Mutating a nanobody against a Gelidibacter ABC transporter permease

The target is an ABC transporter permease from Gelidibacter, possibly a single domain of it: MKALEIPITDLDSIKKLIPHREPMIMVDSLLEFNDGEALVGFTILKDNIFLNNDEFSETGLIEHMAQAAALYIGFKNHTKEQSAKEGFIASIKKLNIQMLPKVDQVITTEVSIIHEIMHMSTVKLSTFSNGIEIANAQMNTVLKEDE

The starting nanobody, numbered sequentially rather than by an antibody scheme, is: QVQLQESGGGLVQPGGSLRLSCAASGFTIENYIMYWVRQAPEKGLEWVSTILGDGDYKYYKDSVKGRFTVSRDNAKNTLYLQMNSLKPEDAAQYYCAKKAFFSGEKPDDYNGLGYRGQGTQVTVSS

A model of the two together, with the target as the first chain:
């Protein structure tokens, strides 16, 4: 298994870590990674499916945050040579959106694992534009059990 | 296992209404992010609406705001899309989707949309 080196900024390498593809992929870089933490990037392009009048919608931000969590887990599994696992977002506990970013802006999301119990994780997500937090959420993720 | 079954499509005249249903099994719809998406022939996938289980947050593509309403009935484990004032541009195959969360390199049949049903056809014509 080839090692991917942080930062990962080429989309083809990102696609090795998560199954999302155009038009649904909402992450494009893994900038930092530590045990329990990651920094994920995304540039909002004008053909993005989740734009409303040049603003990246709430749904787009939620999808981006969920994919940032998926990218963390995808890279973690990749470094442990574990096979891909299917899972679900089981709930969103806190969702605060202070500002919607616009087309051509770059956003970054800090991923923090709060709790891991068996095949469940509680993940905190904080999204920034130009160094200012524009959204945050807590998500509970569930991975399907192995057969 | 997760299954979604869309229904309620059909032929309607411009200005008419349809109510789409999405029956879910294998999970509790209340707890998950659910989408409505649509695809017209030879066109790309278009997001239509999102509903979050917690807090009952609802979001819409601008082109359907004021005409479409997403809702759910937790007792029936069913998602709905009420479509009013239908226009020819609304004609498409409509899918509901459960947000999936995957890790690793595994091509998704739906480009990361998650689980969806086979869809229901909406046709708007005279």

Every structure and binding outcome here comes from prediction, and none from measurement.

In round 1, the binder mutations Asn31→Thr + Thr50→His greatly decrease predicted affinity. Asn31 in CDR1 only grazes the target, whereas Thr50 in CDR2 nestles against target Thr59 and hydrogen-bonds to it. A bulky histidine may not fit that spot, but the variant cannot be placed reliably enough to tell. The starting design remains the incumbent, the best design so far.

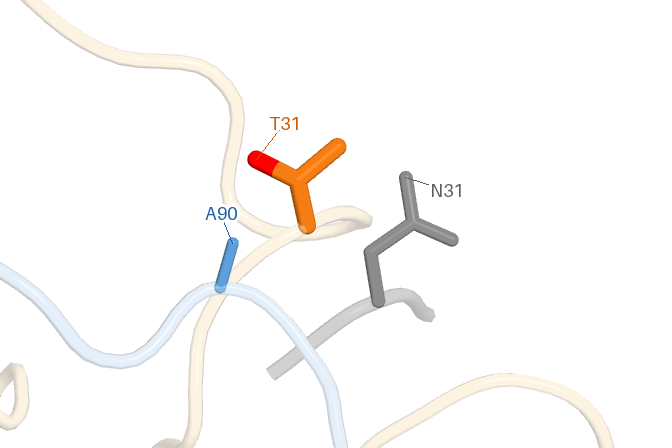
Binder Asn31→Thr beside target Ala90, with the old side chain gray, the new one orange and target residues blue. Only one of the repeated predictions is pictured each time, with dashes for its possible hydrogen bonds; the description keeps to bonds found in a majority of the models.

Round 2 tries Gly104→Ile + Asn111→Tyr + Tyr115→Gln in CDR3, and the prediction places it about level with the incumbent. Ile104 trades a backbone hydrogen bond to target Leu17 for packing against Leu17 and Ala84. Tyr111 meets target Pro23 instead of bonding to Arg21 and Glu22, and Gln115 lets go of target Glu86. New nonpolar contact seems to offset the lost hydrogen bonds, and nothing is kept.

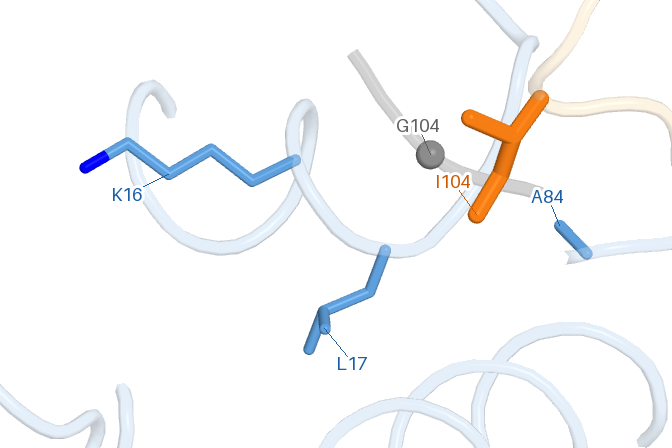
Binder Gly104→Ile near target Lys16, Leu17 and Ala84, with the old binder laid onto the new pose.

For round 3, Asn31→Leu + Tyr59→Asn, the computed verdict is strongly destabilizing for binding. In the incumbent, the ring of CDR2 Tyr59 lies against target Glu58 and Ile62, a surface that a short, polar asparagine would probably cover poorly. No dependable pose emerges to confirm this or to clear position 31.

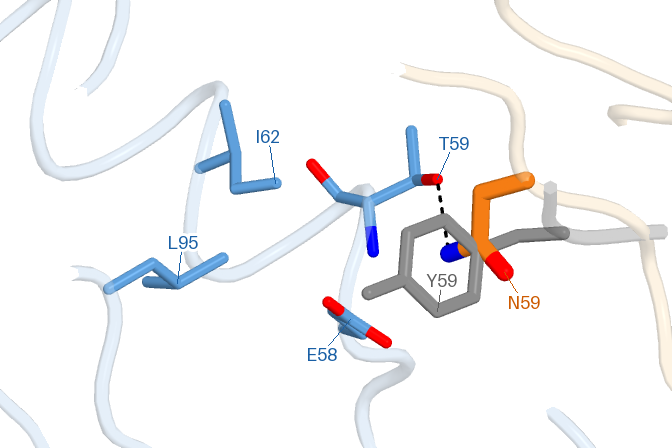
Binder Tyr59→Asn near target Glu58, Thr59, Ile62 and Leu95.

In round 4, Ile33→Tyr + Glu105→Tyr lowers the binder's expected affinity. Ile33 in CDR1 makes a hydrophobic contact with target Ile92, and Glu105 in CDR3 pairs backbone to backbone with target Lys16. Either new ring could crowd its site, though the variant's placement is too uncertain to say.

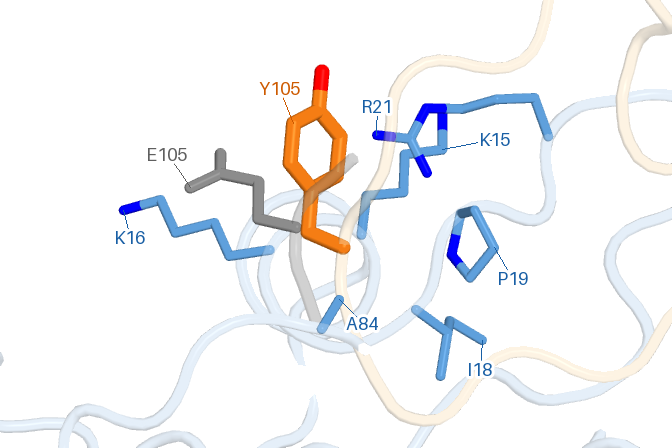
Binder Glu105→Tyr near target Lys15, Lys16, Pro19 and Arg21.

Round 5 brings Tyr35→Lys + Phe102→Glu + Gly112→Trp, which is predicted to fall far below the incumbent. It removes the CDR1 hydroxyl that bonds to target Glu63, puts an acid where CDR3 Phe102 touches target Pro19 and Glu86, and adds bulk near target His20. Repulsion and crowding are both plausible, but there is no trustworthy complex to inspect.

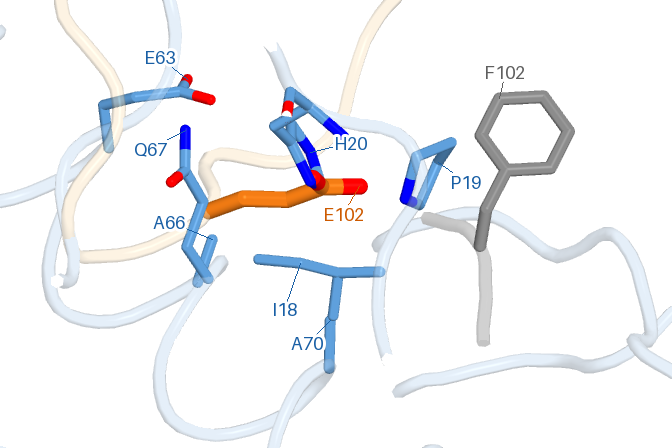
Binder Phe102→Glu near target Pro19, His20 and Ala70, with the variant laid onto the earlier design's pose.

The change in round 6 is Thr50→His + Tyr59→Ile, and the modelled effect on binding is severely destabilizing. Both mutations alter CDR2's hold on the target helix bearing Glu58, Thr59 and Ile62, and the binder finds no clear pose. Together with rounds 1 and 3, this suggests that the original pair suits the helix, although neither position is tested alone.

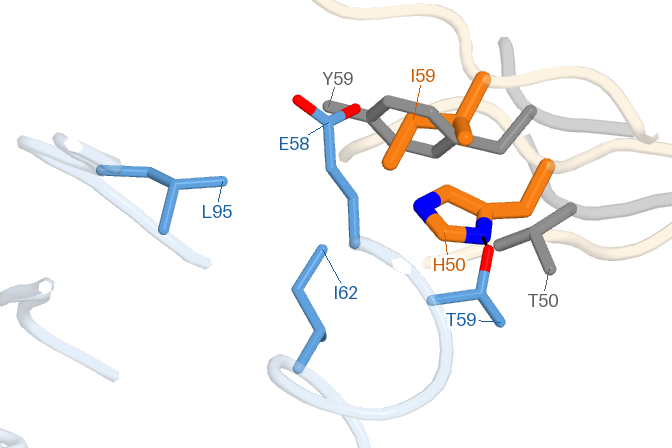
Binder Thr50→His + Tyr59→Ile near target Glu58, Thr59 and Ile62.

In round 7, Leu52→Tyr + Gly104→Ala + Asp108→Arg decreases predicted affinity. Leu52 in CDR2 offers an aliphatic partner to target Ile62 and Ile92, Gly104 bonds to the backbone of target Leu17, and Asp108 has no lasting contact. The new contacts are unresolved, so the cause stays open. The starting design is still the incumbent.

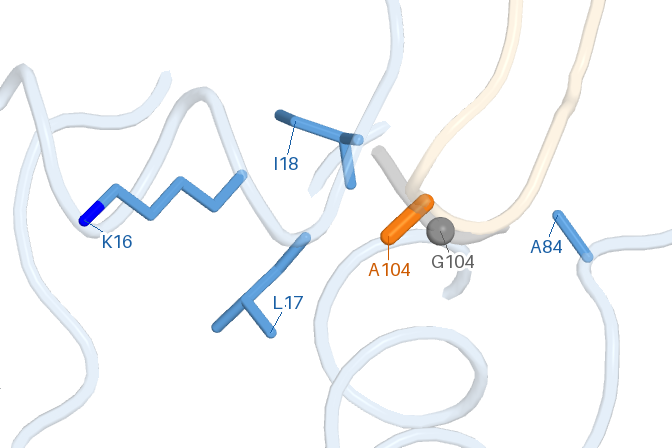
Binder Gly104→Ala near target Lys16, Leu17, Ile18 and Ala84.

Round 8 tries Asn31→Asp + Lys99→Asp + Ser103→Val, and the prediction places it far above the incumbent. In CDR3, Ser103 touches target Ile73 and hydrogen-bonds to Asn77 and Lys85. Valine gives up the hydroxyl but settles among target Ala70, Ile73, Gly74, Lys85 and Leu143, with a backbone bond to Lys85. This largely nonpolar pocket plausibly prefers a hydrophobic occupant. Asp31 also gains contact with target Phe88.

Meanwhile, binder Asp99 replaces a salt bridge to target Glu63 with a close pair of like charges. That looks unfavorable, and the contacts do not reveal whether it helps or is merely tolerated. All three mutations pass into the new incumbent.

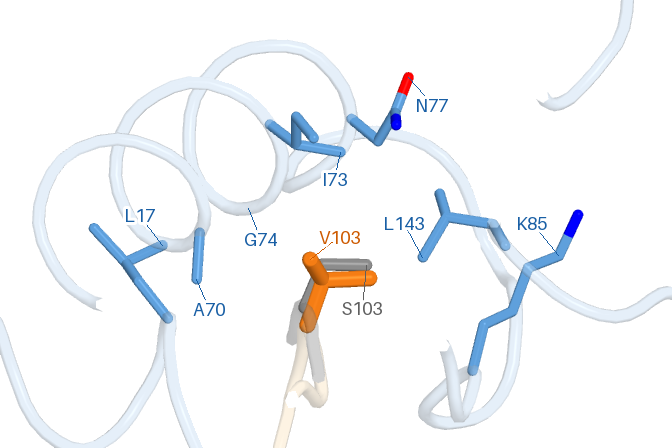
Binder Ser103→Val among target Ala70, Ile73, Gly74, Asn77, Lys85 and Leu143.

For round 9, Tyr59→His + Tyr110→Phe + Leu113→Ile, the computed verdict is strongly destabilizing. His59 only brushes the target helix around Glu58. In CDR3, Phe110 loses most of tyrosine's contact with target Pro19, His20 and Arg21, and Ile113 scarcely reaches target Met24. Even conservative mutations can loosen packing, which probably explains the drop.

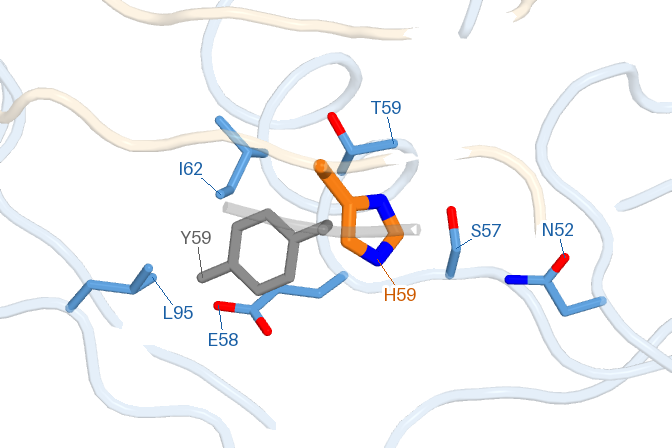
Binder Tyr59→His near target Ser57, Glu58, Thr59 and Ile62.

In round 10, Leu52→Tyr + Gly104→Ser reduces the binder's modelled affinity. Tyr52 reaches the same target residues as leucine, Ile62 and Ile92. Ser104, however, loses glycine's backbone bonds to target Leu17 and Ile18, and neighboring binder Val103 slips off target Ala70. Glycine's flexibility may allow those bonds, and serine offers little of the replacement packing that isoleucine does in round 2. Tyr52 could also share the blame.

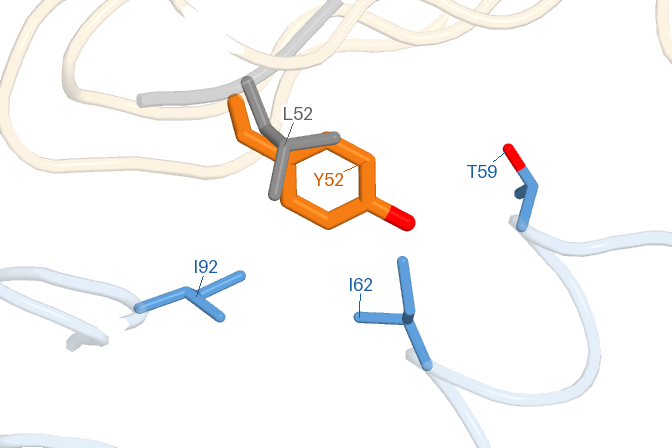
Binder Leu52→Tyr near target Thr59, Ile62 and Ile92.

Round 11 brings Asp99→Lys + Val103→Phe, which is predicted to rank far below the incumbent. Lys99 recovers its salt bridge to target Glu63, while Phe103 stays in the pocket but no longer packs against target Gly74 or Lys85. Binder Ala100 also loses its backbone bond to target His20. Either mutation might be shifting the loop, and the restored salt bridge does not rescue the pair.

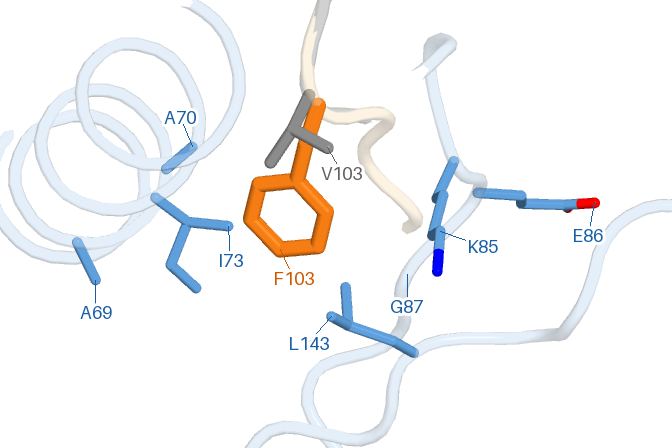
Binder Val103→Phe among target Ala70, Ile73, Lys85 and Leu143.

The change in round 12 is Ala100→Leu + Val103→Tyr, and the predicted effect on binding is roughly neutral. Leu100 keeps the backbone bond to target His20 and adds no contact. Tyr103 leaves target Ala70 but reaches Asn77 and hydrogen-bonds to Gln82. The pocket can apparently take a ring, so size alone is unlikely to explain round 11. The incumbent stays as it is.

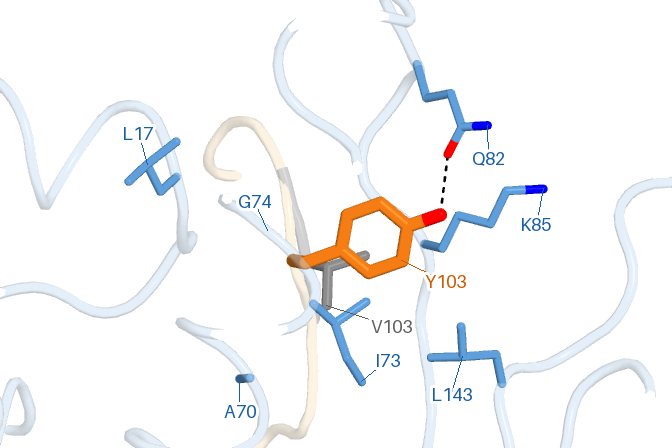
Binder Val103→Tyr among target Ile73, Gly74, Gln82, Lys85 and Leu143.

In round 13, Ala100→Arg + Phe102→Gly increases predicted affinity. Arg100 retains the backbone bond to target His20, lies against Pro19 and forms a salt bridge with Glu86, a partner that binder Lys98 gives up. Phe102 covers target Pro19, Lys85 and Glu86 before the change, whereas glycine only skims them. Removing the ring may clear room for the arginine, so the two could work as a pair. Binder Glu105 also regains its backbone bond to target Lys16, lost in round 8. Both mutations join the incumbent.

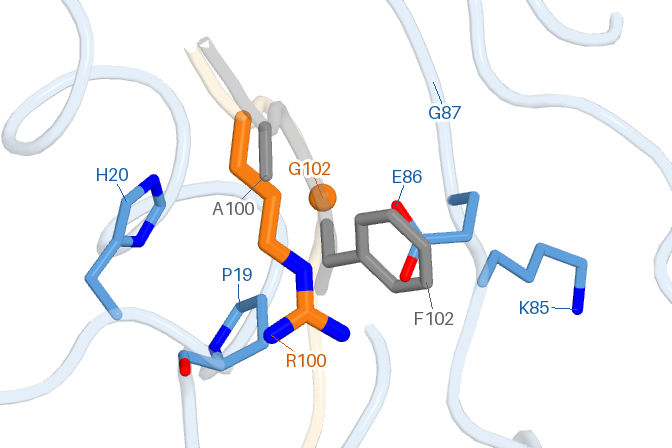
Binder Ala100→Arg + Phe102→Gly near target Pro19, His20, Lys85 and Glu86.

Round 14 tries Gly102→Lys + Gly104→Trp, and the prediction places it far below the incumbent. Both side chains find contacts, Lys102 with target Pro19 and Glu86, and Trp104 with target Ala84 and Glu86. Yet the backbone bonds to target Lys16 and Leu17 vanish, and binder Val103 loses target Gly74 and Leu143. The added bulk seems to pull the loop out of its seat.

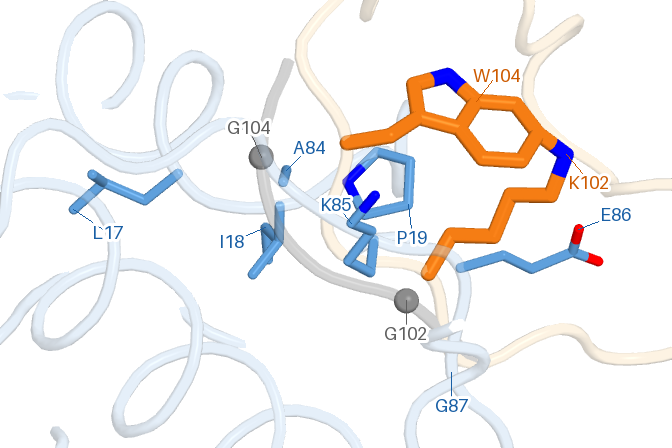
Binder Gly102→Lys + Gly104→Trp near target Leu17, Pro19, Ala84 and Glu86.

For round 15, Phe101→Tyr + Gly102→Phe + Lys106→Ser in CDR3, the computed verdict is strongly destabilizing. Tyr101 gains a hydrogen bond to the backbone of target Ala70 but loses Ile89, and position 106 shifts from target Ala84 to Pro19. Phe102 returns to target Pro19 as binder Arg100 leaves it, consistent with competition for that surface. Burying the new hydroxyl at 101 may carry a cost too. None of these mutations is kept.

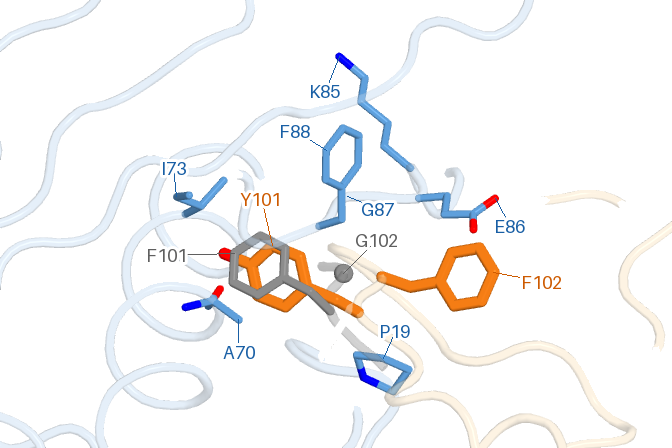
Binder Phe101→Tyr + Gly102→Phe near target Pro19, Ala70, Glu86, Gly87 and Phe88.

The best design overall is the incumbent from round 13, predicted to bind far better than the start through a confidently modelled interface. It carries Asn31→Asp + Lys99→Asp + Ala100→Arg + Phe102→Gly + Ser103→Val: QVQLQESGGGLVQPGGSLRLSCAASGFTIEDYIMYWVRQAPEKGLEWVSTILGDGDYKYYKDSVKGRFTVSRDNAKNTLYLQMNSLKPEDAAQYYCAKDRFGVGEKPDDYNGLGYRGQGTQVTVSS

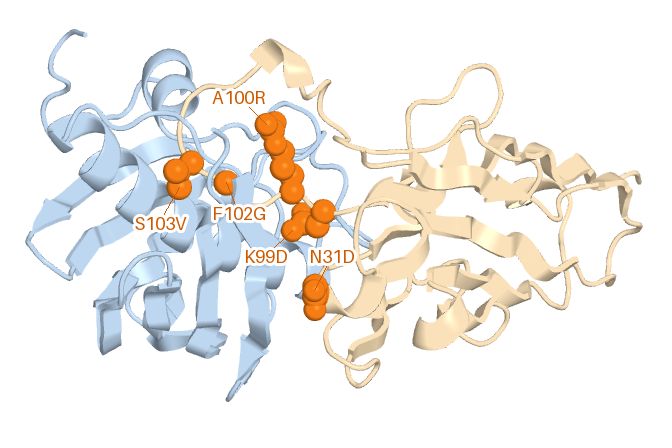
The whole final complex, with the target pale blue, the binder pale orange and side chains that differ from the start as orange spheres.

Against this target, the predictions favor a CDR3 that combines hydrophobic anchors with glycines. Binder Phe101 sits against target Ala70, Phe88 and Ile89, and Val103 fills the pocket by target Ile73 and Leu143, where tyrosine also appears tolerable. Arginine at 100 reaches target Pro19 and Glu86 when paired with glycine at 102, while Gly104 and Glu105 bond to the target's backbone. Asp99 belongs to the favored design, though its contacts do not explain why.

Outside that loop, the predictions favor keeping the binder's small, polar Thr50, aliphatic Leu52 and aromatic Tyr35 and Tyr59 along the target helix from Glu58 to Glu63. Framework Trp47 and Asp62 add contacts but are untested. The predictions disfavor histidine at 50, tyrosine at 52, replacing Tyr59, refilling position 102, and giving up the backbone bond at 104 without compensation. Because every round changes several residues, each of these preferences is an inference from combinations.